A binder for this site has to cover a helical surface where leucines and methionines lie beside small alanine, serine and glycine residues, while accommodating the glutamates along its edge. The target is a signal transduction histidine kinase dimerisation/phosphoacceptor domain-containing protein from Salegentibacter salinarum, possibly just one domain of it.

Target sequence: MIVRDKNGSPIRSVGSALYVTTSRQQIKKIRKQNKKLREIAWMQSHLVRAPLTSIMGLIYLAKETDKNEESFEEILDMLSESAEELDKIILDIAHKTEKLQIKSPRN

The starting design, a 75-residue minibinder: SPDEFVEKNKRRRIRIFVRRYRKAKAKGDDEAAEEIFEKAVNNIAVGDILMNPDLKDPEAVREAAEEELEEALAQ

In silico complex, binder last:
């Protein structure tokens, strides 16, 4: 009864049907998590792109704007808003990534 | 929503460009107004391209940006 763990040494299989069922359930879980990870990666790229494109457009405007012009302060306010939106998205990504940590099952 | 944020930000940038364009036209500086118009179109088009990395036709994006700016100027 000592050791034949799945990591390197199979035990004589009396429960082979149970192992096959358990392995199929683990594979389904991994596939579902991989699909979710791909969806999250796609959403994160898109979500980050919004404030980033706004920041780039605003920097272009700021470079052409005299500091004494009325719109200069408005452009700086819009940059601040865009940076806050980006920070919010980054924090949300970090929160979702924490939720996806998976512990290895024990043998 | 990220789409609402982008659209609101774009409208605010267009408003700044429109004001500058009209100020140049009021001074009779058509060359400056045309330069502002081209810079505005670039700003809008580049932003739209960056938002949609699967863009199929950059010229169509530029034409849409021109139409959007012209609509804003007509108001």
């Amino acid at each position: 009864m000592i050791v034949r763990d799945k990591n390197g040494s199979p035990i004589r299989s009396v429960g082979s049907a149970l192992y096959v069922t358990t392995s199929r359930q683990q594979i389904k879980k991994i596939r579902k998590q991989n699909k979710k990870l791909r969806e999250i990666a796609w959403m994160q790229s898109h979500l980050v792109r919004a404030p980033l494109t706004s920041i780039m457009g605003l920097i272009y405007l700021a470079k052409e704007t005299d500091k004494n012009e009325e719109s200069f302060e408005e452009i700086l306010d819009m940059l601040s808003e865009s940076a806050e939106e980006l920070d919010k998205i980054i924090l949300d990504i970090a929160h979702k990534t924490e939720k996806l940590q998976i512990k290895s099952p024990r043998n | 929503s990220p789409d609402e944020f982008v659209e609101k930000n774009k409208r605010r940038r267009i408003r700044i460009f429109v004001r500058r364009y009209r100020k140049a036209k009021a001074k009779g500086d058509d060359e400056a107004a045309e330069e502002i118009f081209e810079k505005a179109v670039n700003n809008i088009a580049v932003g739209d391209i960056l938002m949609n990395p699967d863009l199929k036709d950059p010229e169509a994006v530029r034409e849409a940006a021109e139409e959007e700016l012209e609509e804003a100027l007509a108001q």

The structures and outcomes here are all computed predictions, and none was measured. Each design edits the parent sequence, the best binder so far, and is compared with it. Edited residues always belong to the binder.

Q: In helix 1, F17 rests against target L61. What does F17Y do?

A: Predicted binding is greatly improved. Tyrosine keeps the L61 contact and hydrogen-bonds to target E64, although binder K39 loses its salt bridge there. A ring with a hydroxyl probably suits this boundary between nonpolar and acidic surface. F17Y is carried forward.

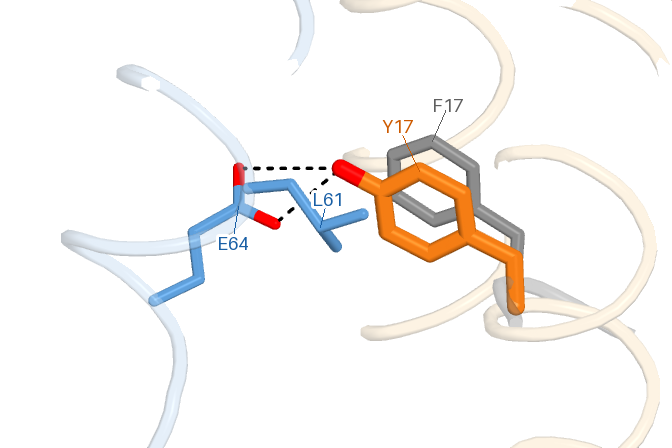
F17Y beside target L61 and E64, with the old side chain gray, the new one orange and target residues blue. In every panel, a dashed line is a polar contact in that particular model; a bond that most other predictions lack is treated as absent in the text.

Q: P2, at the start of helix 1, touches target L47. How does P2Y fare?

A: It scores below the parent sequence and is dropped. The ring keeps L47 and also reaches target E85 and I89, so the contacts do not explain the loss.

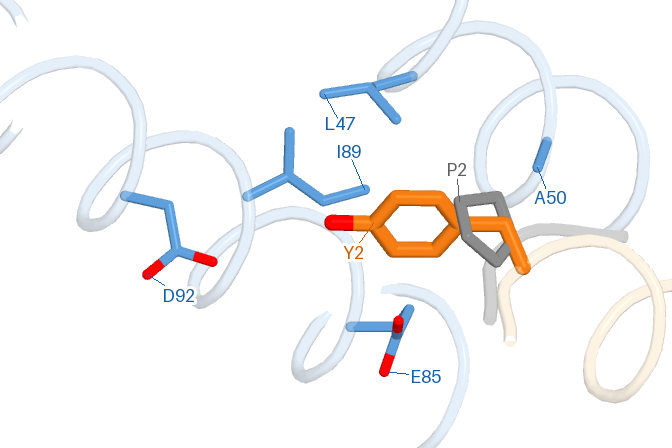
P2Y near target L47, E85 and I89.

Q: In helix 2, G47 grazes target T53, while L50 lies against target T53 and M56. What about G47S/L50R?

A: Predicted binding is essentially unchanged, and neither edit is kept. Serine makes only marginal contact. Arginine retains both of leucine's partners, suggesting that its long carbon chain can substitute.

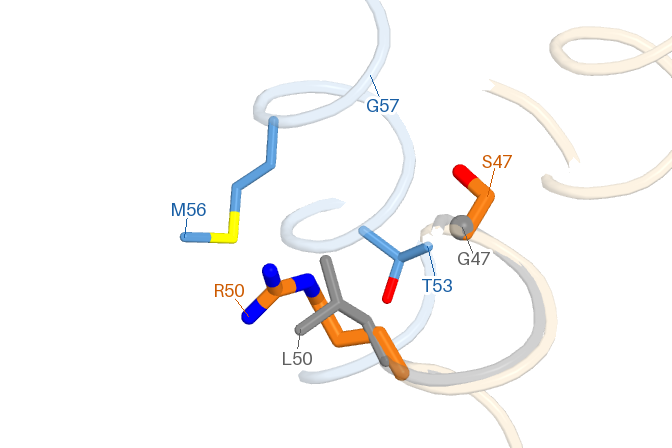
G47S/L50R with target T53, M56 and G57.

Q: In helix 1, R13 lies across target G57, L58 and L61, and R20 bonds to target T65, S71 and E69. K39 in helix 2 touches target E64. What follows from R13K/R20E/K39Q?

A: The design scores far below the parent sequence and cannot be placed reliably on the target. Repulsion between the new glutamate and target E69 is plausible, but the edits cannot be separated.

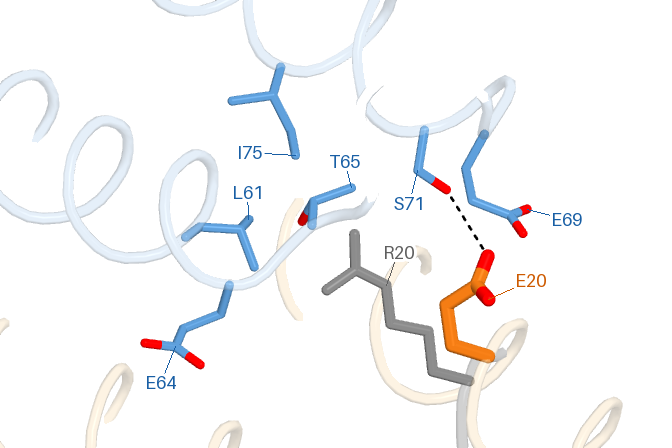
R20E with target T65, E69 and S71.

Q: R20K/N42K changes the same arginine, plus a helix 2 residue without a steady target contact. What happens?

A: The pair is computed to be favorable and joins the parent sequence. K20 keeps the hydrogen bond to target T65 and the salt bridge to E69, while binder R19 takes over target S71. K42 gains no lasting partner. Either edit could be responsible, perhaps through a rearranged polar network or added positive charge near an acidic surface.

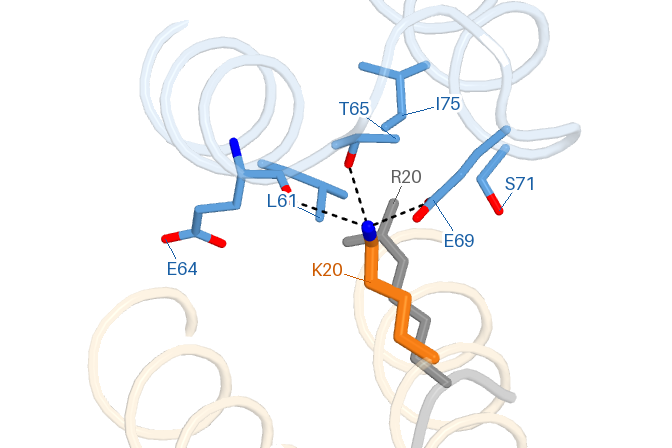
R20K with target T65, E69 and S71.

Q: P2 touches target L47, R19 in helix 1 bonds to target S71 and E74, and loop residue P53 brushes target R49. How does P2E/R19W/P53I compare?

A: Predicted binding is sharply reduced. E2 sits near the like charge of target E85, and W19 trades its polar bonds for contact with target E69, while I53 stays peripheral. Charge repulsion may contribute, and new salt bridges from binder R12 and R15 to target E74 do not rescue the design.

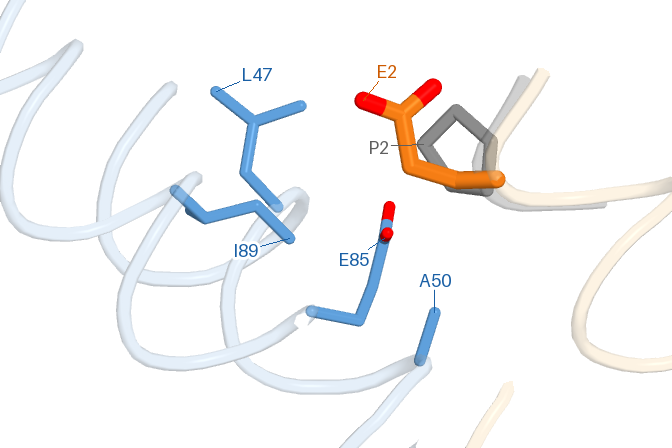
P2E near target L47 and E85.

Q: I16 in helix 1 meets target L61 and E74, R19 pairs with that glutamate, and M51 in helix 2 covers target R49, A50 and T53. What does I16G/R19N/M51F do?

A: It is computed to be strongly unfavorable, with no dependable bound arrangement. Glycine removes a nonpolar side chain and may weaken the helix, though the other edits could also matter.

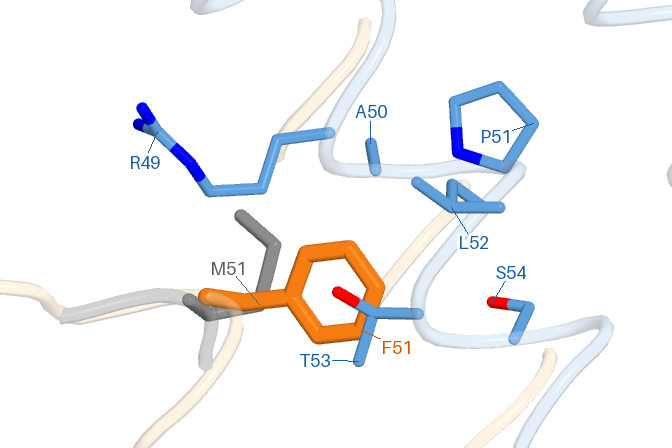
M51F overlaid on the earlier design's pose, near target R49, A50 and T53.

Q: F5 in helix 1 sits against target P51, E81, S82 and E85. What if it changes along with R19 and M51, in F5L/R19P/M51I?

A: The design scores far below the parent sequence. L5 retains only target E85, P19 has no steady partner, and I51 touches target T53 with a backbone hydrogen bond to H46. Both the lost ring and a proline within a helix are plausible costs.

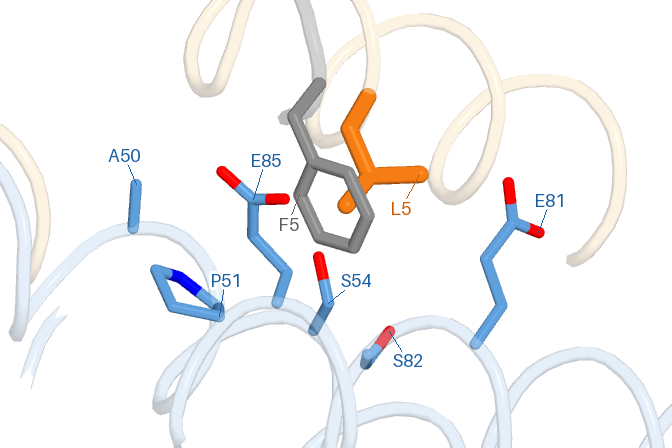
F5L with target P51, E81, S82 and E85.

Q: In helix 1, V6 touches target A50 and N9 touches target S54, while L50 in helix 2 meets target T53 and M56. What comes of V6A/N9Y/L50I?

A: Predicted binding is improved, and all three edits are kept. A6 still touches target A50. Y9 adds target M78 and a hydrogen bond to E81, while I50 adds target L52 and a backbone hydrogen bond to R49. Binder P2 and D3 now reach target H46. The combination appears to fit more closely, though no single edit can be credited.

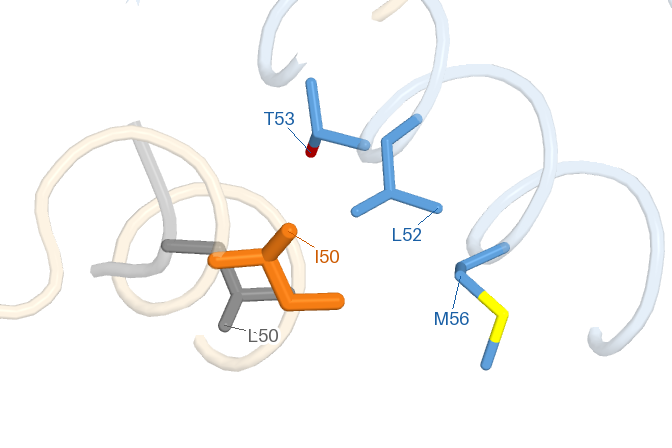
L50I with target L52, T53 and M56.

Q: Early in helix 1, D3 hydrogen-bonds to target H46, F5 contacts target A50, P51, S82 and E85, and A6 touches A50. How does D3N/F5Y/A6L fare?

A: It is computed to be highly unfavorable. N3 lets go of H46, Y5 loses S82, and L6 shifts to target T53. The larger side chains may crowd this end of the interface.

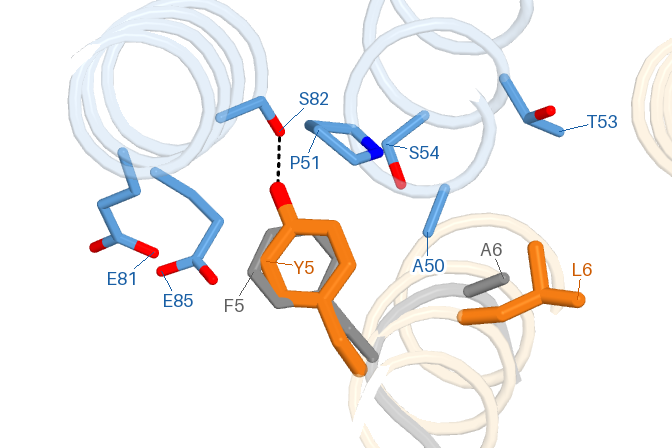
F5Y/A6L near target A50, P51, T53 and S82.

Q: In the loop, P53 now rests on target R49. What is the effect of P53L?

A: Predicted binding is reduced. Leucine finds no steady contact, and binder G47 and I50 lose their backbone hydrogen bonds to the target, although M51 gains one. Proline's rigidity may help position the end of helix 2.

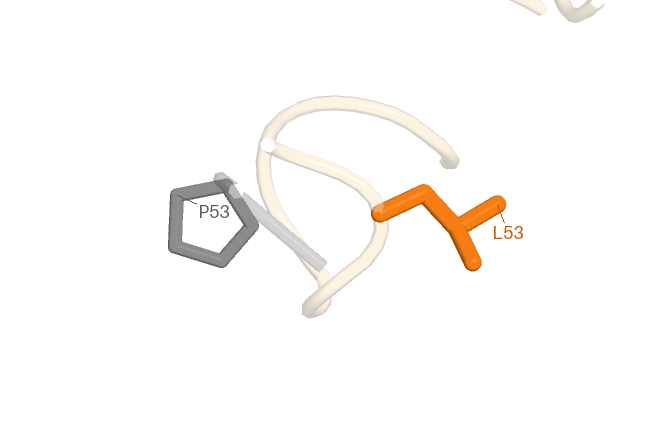
P53L, with the old binder overlaid on the new pose.

Q: Y17 spans target L61 and E64, and I50 covers target L52, T53 and M56. What about Y17R/I50T?

A: This design scores below the parent sequence. R17 keeps L61 and forms a salt bridge with E64, but T50 only grazes the target, and helix 2 loses hydrogen bonds. Lost nonpolar packing at binder position 50 is a likely contributor.

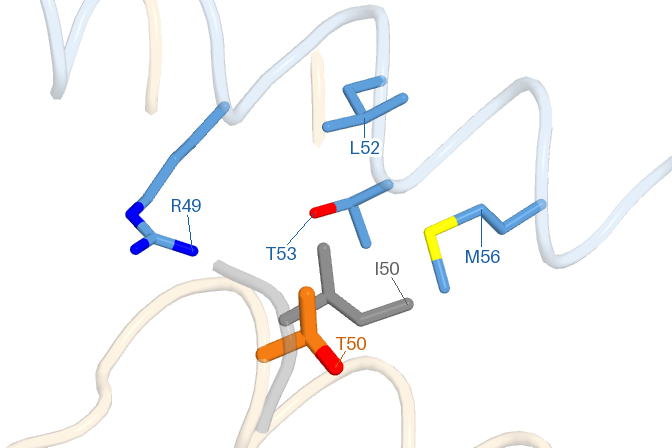
I50T with target R49, L52, T53 and M56.

Q: N43 in helix 2 hydrogen-bonds to the backbone of target G57. What does N43Q change?

A: Predicted binding is about the same, so N43 stays. Glutamine moves onto target Y60. Binder Y17 loses target E64 while binder K39 regains a salt bridge to it, so the gains and losses may cancel.

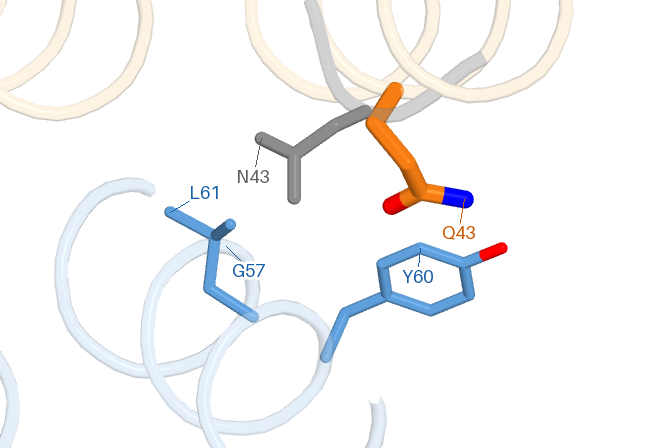
N43Q with target G57, Y60 and L61.

Q: R19 forms a salt bridge with target E74. How does R19Y compare?

A: It scores roughly level with the parent sequence and is not adopted. Tyrosine has no steady target contact, which suggests that this salt bridge is dispensable.

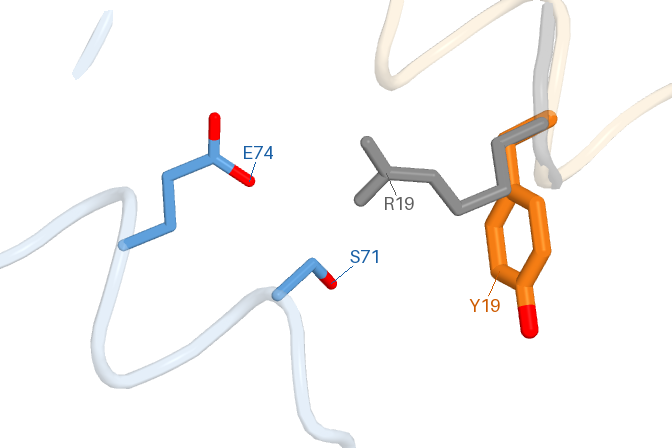
R19Y near target S71 and E74.

Q: R13 and Y17 both contact target L61, and I50 reaches target L52 and M56. What happens with R13V/Y17N/I50A?

A: Predicted binding is greatly reduced. V13 and N17 scarcely reach the target, and the new alanine touches only target R49 and T53. Shortening all three side chains probably uncovers too much nonpolar surface.

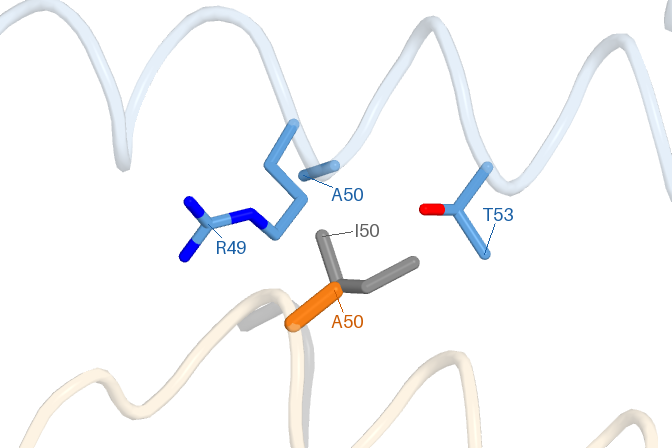
I50A near target R49, A50 and T53, with the old binder overlaid on the new pose.

Q: A6 touches target A50, Y9 meets target S54, M78 and E81, and R13 crosses target G57, L58 and L61. What does A6S/Y9D/R13Y give?

A: The set is computed to be strongly unfavorable. S6 keeps A50. D9 hydrogen-bonds to target S82 but loses M78 and E81, and Y13 retains only L58. Thinner packing and an acid near the target's glutamates may both count against it.

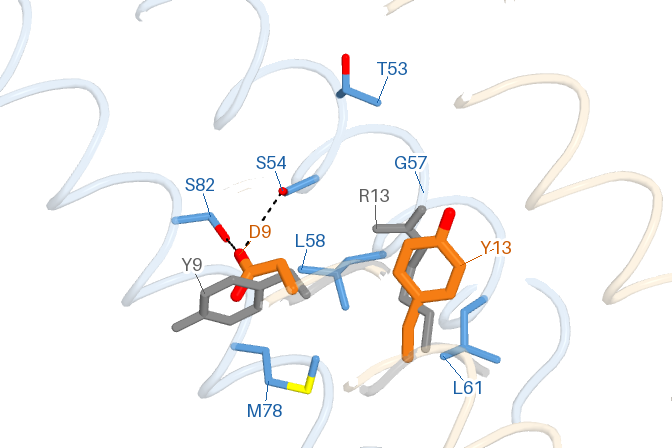
Y9D/R13Y with target S54, L58, L61, M78 and S82.

Q: Y17 hydrogen-bonds to target E64, and M51 lies over target H46, R49, A50 and T53. How does Y17L/M51Q fare?

A: It scores far below the parent sequence. L17 keeps only target L61, while Q51 replaces broad packing with hydrogen bonds to target T53 and the A50 backbone. The result fits the earlier benefit of tyrosine, but methionine's packing may matter too.

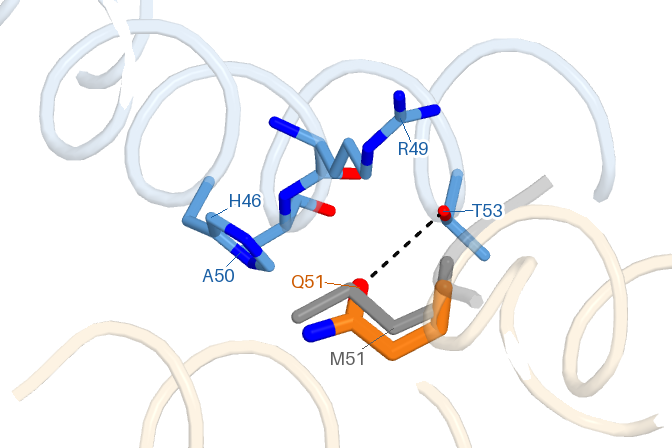
M51Q with target H46, R49, A50 and T53.

Q: Y9 bonds to target E81, K39 touches target E64, and loop residue N52 skims target H46. What comes of Y9M/K39E/N52S?

A: Predicted binding is reduced. M9 keeps target S54 and M78 without the hydrogen bond, E39 brings a like charge close to E64, and S52 has no steady contact. The missing bond or the repulsion could be responsible.

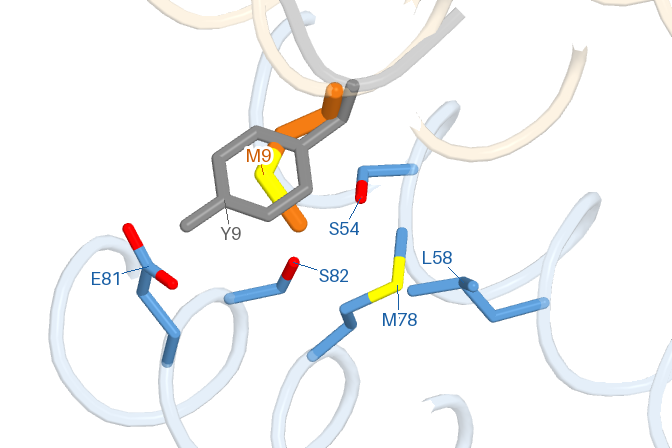
Y9M with target S54, M78 and E81.

The best design overall carries V6A/N9Y/F17Y/R20K/N42K/L50I. It scores far above the start, and its interface is predicted with confidence.

Final sequence: SPDEFAEKYKRRRIRIYVRKYRKAKAKGDDEAAEEIFEKAVKNIAVGDIIMNPDLKDPEAVREAAEEELEEALAQ

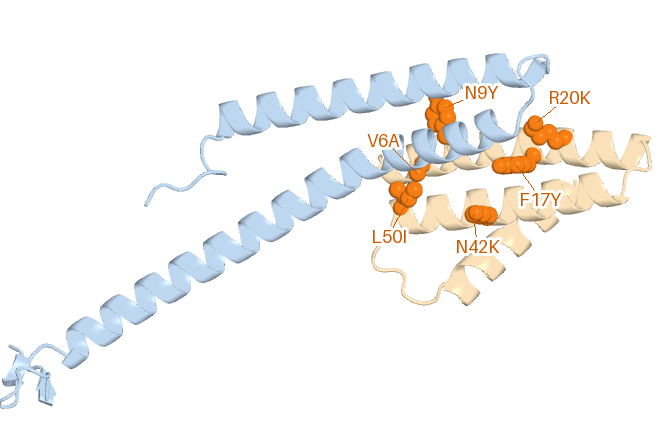
The final complex, with the target pale blue, the binder pale orange and side chains that differ from the start as orange spheres.

Against this target, the predictions favor side chains that cover nonpolar surface and end in a polar group. The clearest case is binder Y17, between target L61 and E64. Y9 plays a similar role between target M78 and E81, though its support comes from combined edits. With the same caveat, helix 1 favors phenylalanine at 5, a small residue at 6, arginine's long chain at 13, a nonpolar side chain at 16 and a positive charge at 20, facing target E69.

On helix 2, the predictions favor enough carbon at 50 to reach target M56 and methionine at 51, followed by proline at 53 in the loop. Binder positions 19 and 43 tolerate some change. Designs tend to score lower when they put acids beside the target's glutamates, shorten the central packing residues, add bulk near the start of helix 1, or introduce glycine or proline within it.